The starting design was an 87-residue minibinder that lay against a fungal HD domain-containing protein through its first helix, its third helix and the loop preceding the third.

Target sequence: MSSTQLARELADSAVEREIDRFLLQANVRAPKPFDLASIHVPSSVAAENAVAYVKNHLEPSIFNHSNRVYYLGAAMVADYLPQWNFDLDTYFLTSIFHDIGISPDFQLKTPLSFEYWGGIHAREKLVEFGVSQFQADEVAEAIIRHTDMIDGKLRQNGVVLQMTTTLEVRGCNPQWFHSHTIDQIVKEFPRQGFKDVLLGP

Starting binder: MISESVRKILKYYFKKYGVSDDLIEELIEENKDEIEEYDSEGDYDFITDDFFEGVGFLSSEQMDNFDKLFELFLEIYNRYLRRIKRR

Predicted starting complex, target first:
């Protein structure tokens, strides 16, 4: 297979399709249940600042959704993708910030979509919180692209964000997540009218 | 009788796992009693014609019902794989 042919195959794979294809090839088993306590949560000063900042600017149900996205991705990667050496610190920051662009505190008349604005804003705040430019760029890249299903390749951070947000909002690929894991996550981060807040009355 | 929702989910996953259309109905019929037992014990009203409601919108019970159905699918699929494998 030529490098051009491989590039076309990767470009034709939606994030969901590429990761989904890999999981299907590697696994014919049900997901493992995870307890919330078994999932690592970053405790850096930057992570604490990010949580406090976003919590102050998002509706509580959206903030809870952002936390659920983190735990869902961490569990899925630990279960099915341990070979990825996945960067949970970056993914945590990404998850927490990913919906900052829908905050009513920041809705301005702008041609930027909430993904673009949110990614740009997250990058700026993370650098202020002491995150390296490279890590802040990783977060921004994932956020900017997380609702765009027609692109070819994403970095690992972006793939996991897109899979978990589409699971949460559109129910995509539920087969990779155990109901006990979801139950534990929802118990800690309740929906609190998430559907109504996200989709409107 | 197997509900249309449960049938749609099973067909979706059989296709996703590479089972030919010709064999999907045969597998469902061969396992009808086991599938009907699952179908009778769960709430599957969250399943639309084409897809699930998002997990952020579903109850824990609805997700548990899906997990059990997917485990059933895997049991059926793995039995099928073992049947067709030689060595």
């Amino acid at each position: 297979m030529s490098s051009t042919q491989l590039a076309r195959e990767l470009a034709d794979s939606a994030v969901e399709r590429e990761i989904d294809r890999f999981l299907l090839q590697a696994n014919v088993r049900a997901p493992k249940p995870f307890d919330l306590a078994s999932i690592h949560v970053p405790s850096s000063v930057a992570a604490e600042n990010a949580v406090a900042y976003v919590k102050n600017h998002l509706e509580p149900s959206i903030f809870n959704h952002s936390n659920r996205v983190y735990y869902l991705g961490a569990a899925m990667v630990a279960d099915y993708l341990p070979q990825w050496n996945f960067d949970l610190d970056t993914y945590f920051l990404t998850s927490i910030f990913h919906d900052i662009g829908i905050s009513p505190d920041f809705q301005l008349k702008t041609p930027l979509s909430f993904e673009y604005w949110g990614g740009i804003h997250a990058r700026e705040k993370l650098v202020e919180f002491g995150v390296s430019q490279f890590q802040a760029d990783e977060v921004a890249e994932a956020i900017i692209r997380h609702t765009d299903m027609i692109d070819g390749k994403l970095r690992q951070n972006g793939v996991v964000l897109q899979m978990t947000t589409t699971l949460e909002v559109r129910g995509c690929n539920p087969q990779w997540f155990h109901s006990h894991t979801i139950d534990q996550i929802v118990k800690e981060f309740p929906r609190q009218g998430f559907k109504d807040v996200l989709l409107g009355p | 009788m197997i509900s249309e929702s449960v049938r749609k989910i099973l067909k979706y996953y059989f296709k996703k796992y590479g089972v030919s259309d010709d064999l999907i109905e045969e597998l469902i019929e061969e396992n009808k009693d086991e599938i009907e037992e699952y179908d009778s014990e769960g709430d599957y009203d969250f399943i639309t014609d084409d897809f699930f409601e998002g997990v952020g919108f579903l109850s824990s019970e609805q997700m548990d019902n899906f997990d059990k159905l997917f485990e059933l699918f895997l049991e059926i699929y793995n039995r099928y794989l073992r049947r067709i494998k030689r060595r």

In the binder's first helix, Tyr13 hydrogen-bonded to target Gln175, and Lys16 formed a salt bridge with target Asp20. The loop made backbone hydrogen bonds and laid Phe57 against target Phe194 and Lys195. Along the third helix, Met63, Phe66, Asp67 and Phe70 met the target between Pro174 and Ile182, while Leu74 and Tyr77 reached target Val28. All structures here were computed, so every effect on binding is a prediction rather than a measurement.

The first variant changed loop phenylalanine 57, which rested on target Phe194 and Lys195, to isoleucine. Predicted binding was essentially unchanged, and the baseline stood. Ile57 touched target Arg191 and Lys195, and binder Met63 reached target Pro174, but the loop lost its salt bridge to Lys195 and its contacts with target Leu167. These shifts may have cancelled out.

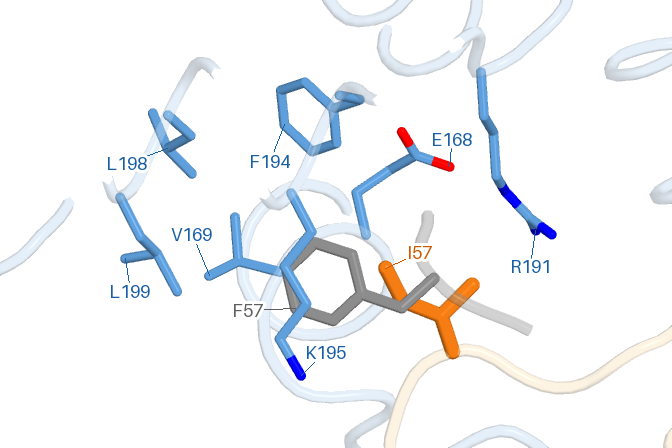
Phenylalanine 57 (gray) to isoleucine (orange), with target residues including Arg191, Phe194 and Lys195 in blue. These views use one predicted model apiece and draw its polar contacts as dashes; some don't hold up in repeat predictions, and the text doesn't count them.

Lysine 16 to glutamate reversed the charge of a residue that paired with target Asp20 and hydrogen-bonded to target Asn173. The replacement was predicted to impair binding. No reliable pose emerged, plausibly because a repulsion between carboxylates had replaced the salt bridge.

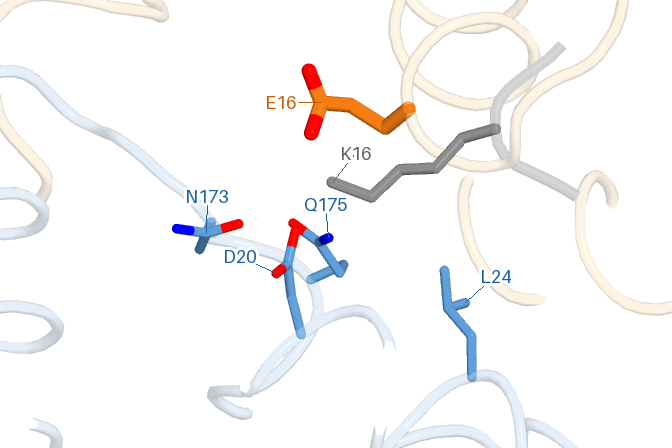
Lysine 16 to glutamate, with target Asp20, Leu24, Asn173 and Gln175.

Leucine 74 to valine shortened a third-helix side chain lying on target Val28, Arg29 and Ala30. This variant outperformed the baseline in silico and took its place. Val74 still touched Val28 and Arg29, and binder Tyr17 now reached Val28 too. The smaller residue may have let both helices settle against this target loop.

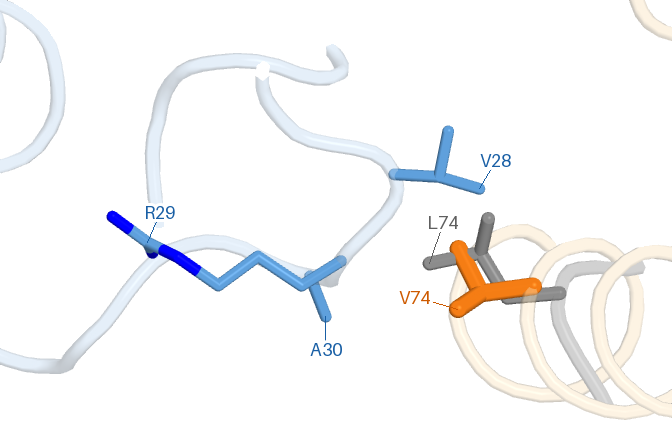
Leucine 74 to valine, with target Val28, Arg29 and Ala30.

Methionine 63 to valine altered a third-helix contact with target Ser179 and Ile182. The predicted loss was large, and the binder could not be placed with confidence. A short, branched side chain probably could not span the distance that flexible methionine did, and valine is also less suited to helices.

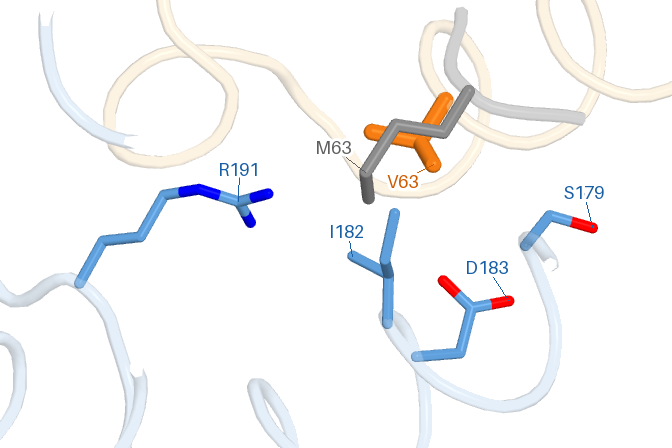
Methionine 63 to valine, with target Ser179, Ile182, Asp183 and Arg191.

Aspartate 67 to glutamate lengthened a third-helix residue that touched target His178 and hydrogen-bonded to both the backbone and side chain of target Ser179. The variant underperformed in silico. Glu67 bonded to His178 and Ser179, and new contacts appeared elsewhere, but the bond to the Ser179 backbone was gone. Aspartate's shorter reach seemed to fit that spot better.

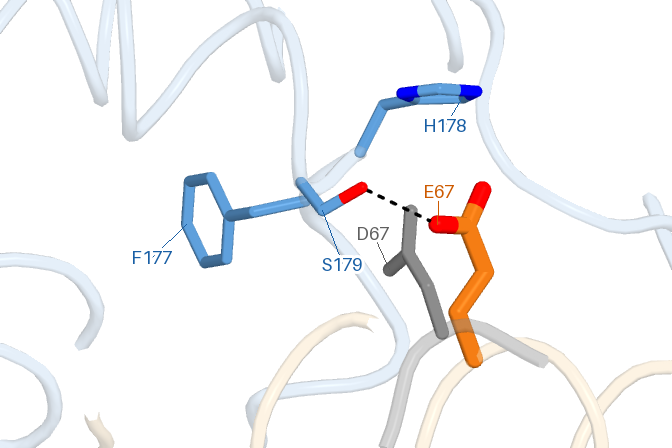
Aspartate 67 to glutamate, with target Phe177, His178 and Ser179.

Isoleucine 9 to phenylalanine enlarged a first-helix residue that had no lasting contact with the target. The result was a predicted gain, and it was carried forward. Phe9 also stayed off the target, but binder Val55 and Gly56 gained backbone hydrogen bonds to target Arg170, while Lys16 lost its bond to target Asn173. The ring may have acted indirectly, adjusting the binder's own packing and thereby its loop.

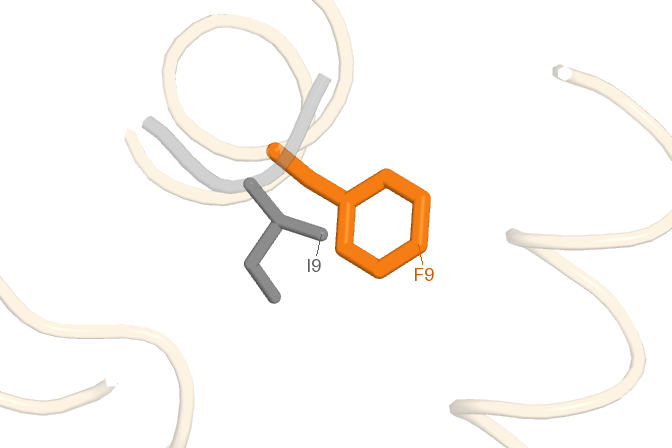
Isoleucine 9 to phenylalanine, with no target residue near enough to show.

Phenylalanine 70 to lysine put a charge where a third-helix ring had nestled against target Ala30, Pro31 and Gln175. It was predicted to destabilize the complex severely, and no dependable pose was found. The ring had bridged two target segments, and lysine likely covered that largely nonpolar surface poorly.

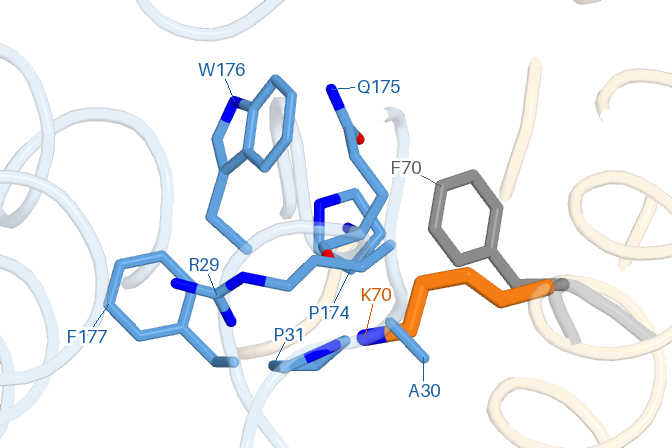
Phenylalanine 70 to lysine, overlaid on the baseline's pose, with target residues including Ala30, Pro31 and Gln175.

Phenylalanine 51 to tyrosine added a hydroxyl to a loop residue that only grazed target Pro174. A large predicted loss followed. Tyr51 made no persistent target contact, and binder Val55 and Gly56 lost their bonds to target Arg170. Gly56 bonded instead to target Arg191, which binder Phe57 no longer touched. The hydroxyl may have been hard to accommodate without rearranging the loop.

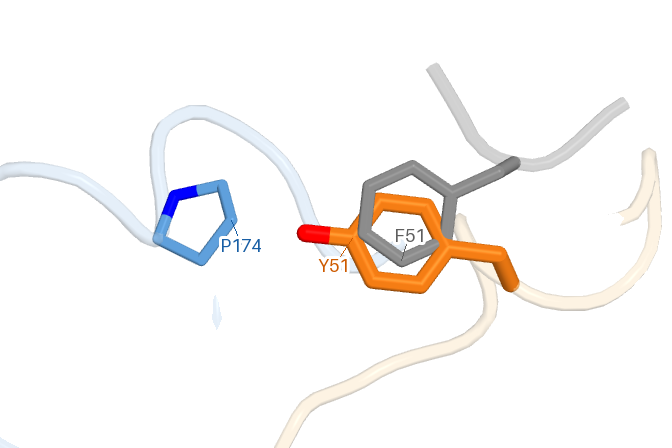
Phenylalanine 51 to tyrosine, with target Pro174.

Asparagine 78 to isoleucine replaced a third-helix amide that hydrogen-bonded to the backbone of target Val28. This was predicted to impair binding. Ile78 leaned on Val28, but the nonpolar contact apparently did not repay the lost hydrogen bond.

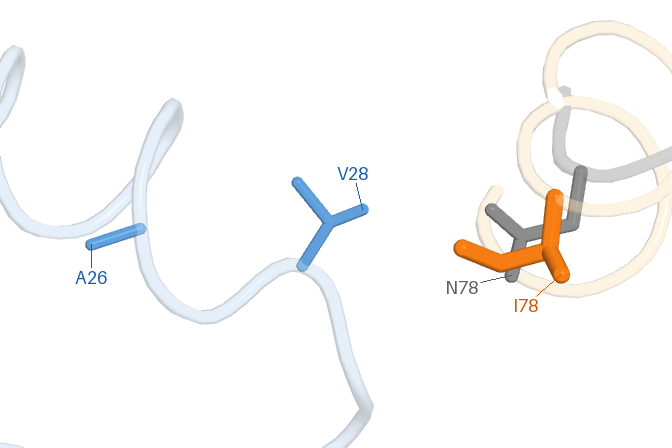
Asparagine 78 to isoleucine, with target Ala26 and Val28.

Phenylalanine 57 to isoleucine came up again on the baseline carrying Val74 and Phe9, where the ring touched target Glu168, Arg191, Phe194 and Lys195. Here it was predicted to improve binding and was retained. Ile57 kept only Arg191, while binder Leu58 gained contact with target Pro174. Since the same replacement had earlier been neutral, its benefit probably depended on how the loop sat in this background.

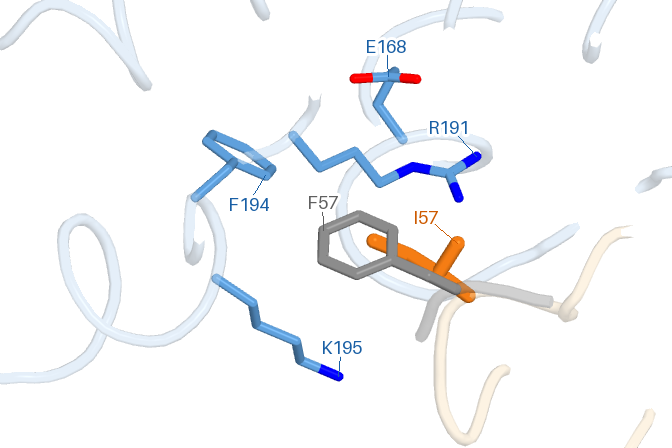
Phenylalanine 57 to isoleucine, with target Glu168, Arg191, Phe194 and Lys195.

Phenylalanine 73 to isoleucine changed a third-helix residue with no consistent target contact. The variant greatly underperformed in silico. Ile73 likewise stayed clear of the target, and binder Leu58 lost target Pro174. The contacts hardly explained so large an effect, though the ring may have supported the binder's fold.

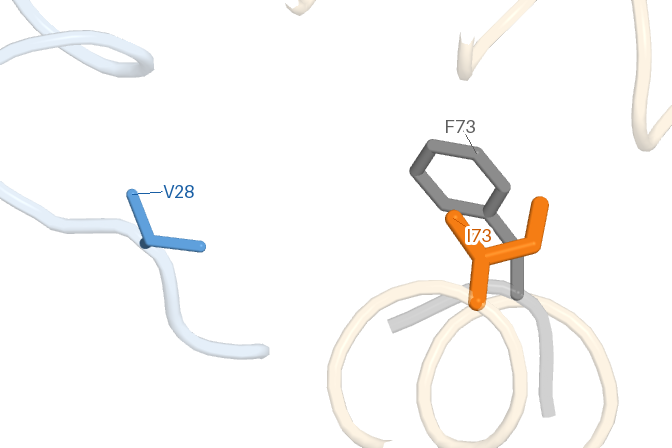
Phenylalanine 73 to isoleucine, with target Val28.

Aspartate 67 to leucine swapped the hydrogen-bonding partner of target Ser179 for a nonpolar side chain of similar shape. It was predicted to impair binding severely. Leu67 touched target Pro31 and His178 but made neither bond to Ser179. Together with the glutamate variant, this suggested that the site needed both polarity and the proper length.

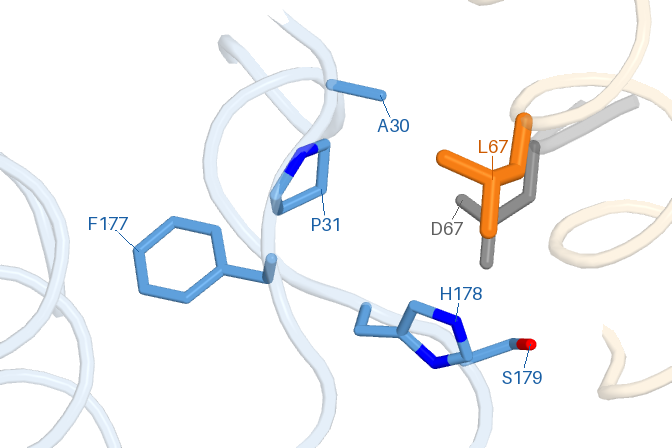
Aspartate 67 to leucine, with target residues including Pro31, His178 and Ser179.

Phenylalanine 66 to leucine replaced a third-helix ring lying across target Pro174 and Gln175. The complex was predicted to be strongly destabilized. Leu66 retained only Pro174, and binder Met63 came away from target Ile182. Aromatic rings stack well on proline, and leucine probably offered too little flat surface to keep the helix seated.

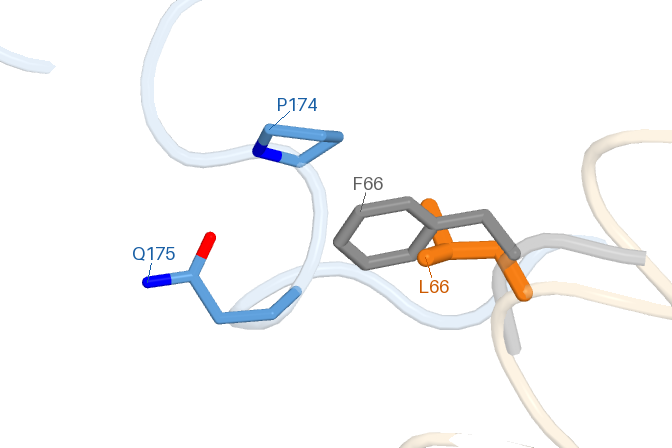
Phenylalanine 66 to leucine, with target Pro174 and Gln175.

Aspartate 64 to lysine reversed a third-helix charge that just brushed target Ser179. It was predicted to stabilize the complex and joined the baseline. Lys64 made only glancing contact with target Ser179 and Asp183, while binder Tyr17 gained a hydrogen bond to the backbone of target Asn27. A positive charge near Asp183 may have turned repulsion into attraction, even without a salt bridge.

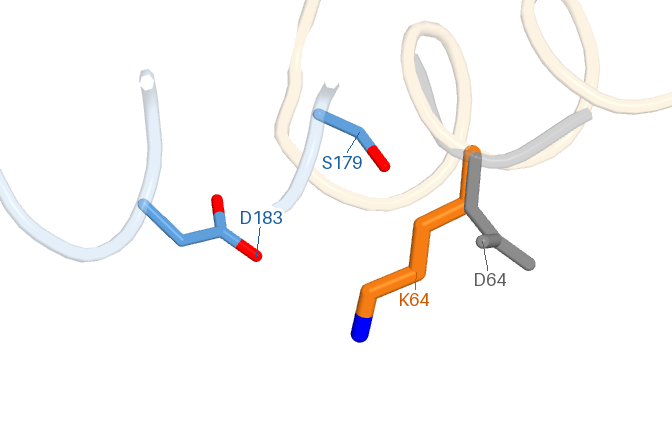
Aspartate 64 to lysine, with target Ser179 and Asp183.

Tyrosine 13 to leucine changed a first-helix residue that both rested on and hydrogen-bonded to target Gln175. The outcome was a predicted loss. Leu13 had no lasting target contact, and binder Tyr17 lost its bond to target Asn27, although Val74 regained target Val28. Leucine presumably lacked the reach and the hydroxyl needed to hold Gln175.

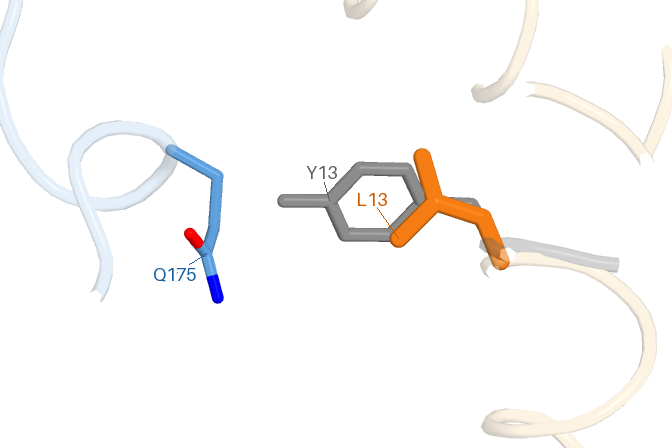
Tyrosine 13 to leucine, with target Gln175.

The best design combined leucine 74 to valine, isoleucine 9 to phenylalanine, phenylalanine 57 to isoleucine and aspartate 64 to lysine. It far outperformed the start in silico, and its interface was predicted with confidence.

Final binder: MISESVRKFLKYYFKKYGVSDDLIEELIEENKDEIEEYDSEGDYDFITDDFFEGVGILSSEQMKNFDKLFELFVEIYNRYLRRIKRR

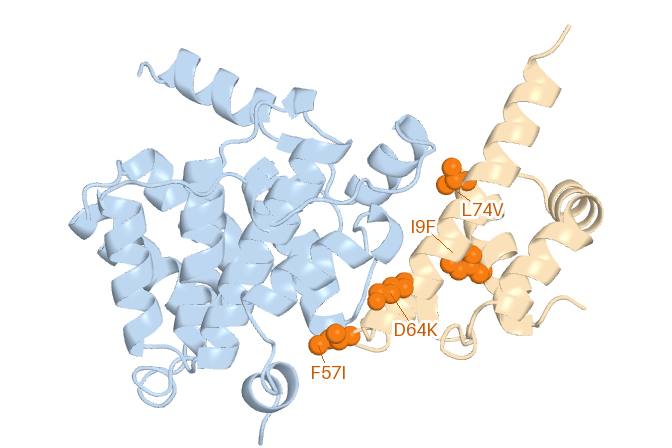
The final complex, with the target in pale blue, the binder in pale orange and the replaced side chains as orange spheres.

For this target, the predictions favored a third helix with a long nonpolar side chain at 63 against target Ile182, and aromatic rings at 66 and 70 over target Pro174, Gln175, Ala30 and Pro31. They also favored well-placed polar groups on the binder: Asp67 for target Ser179, Asn78 for the backbone of target Val28, and Tyr13 for target Gln175. Lysine was preferred at 16 and 64, near target Asp20 and Asp183, as was a compact valine at 74. The loop fared best with its backbone bonded to target Arg170 and, in that setting, isoleucine at 57. Phenylalanine was favored at 9, 51 and 73 despite little direct contact, probably for support of the binder's shape. The predictions argued against acids facing the target's aspartates, a lysine at 70, smaller side chains at 63 and 66, and trading hydrogen bonds for nonpolar bulk.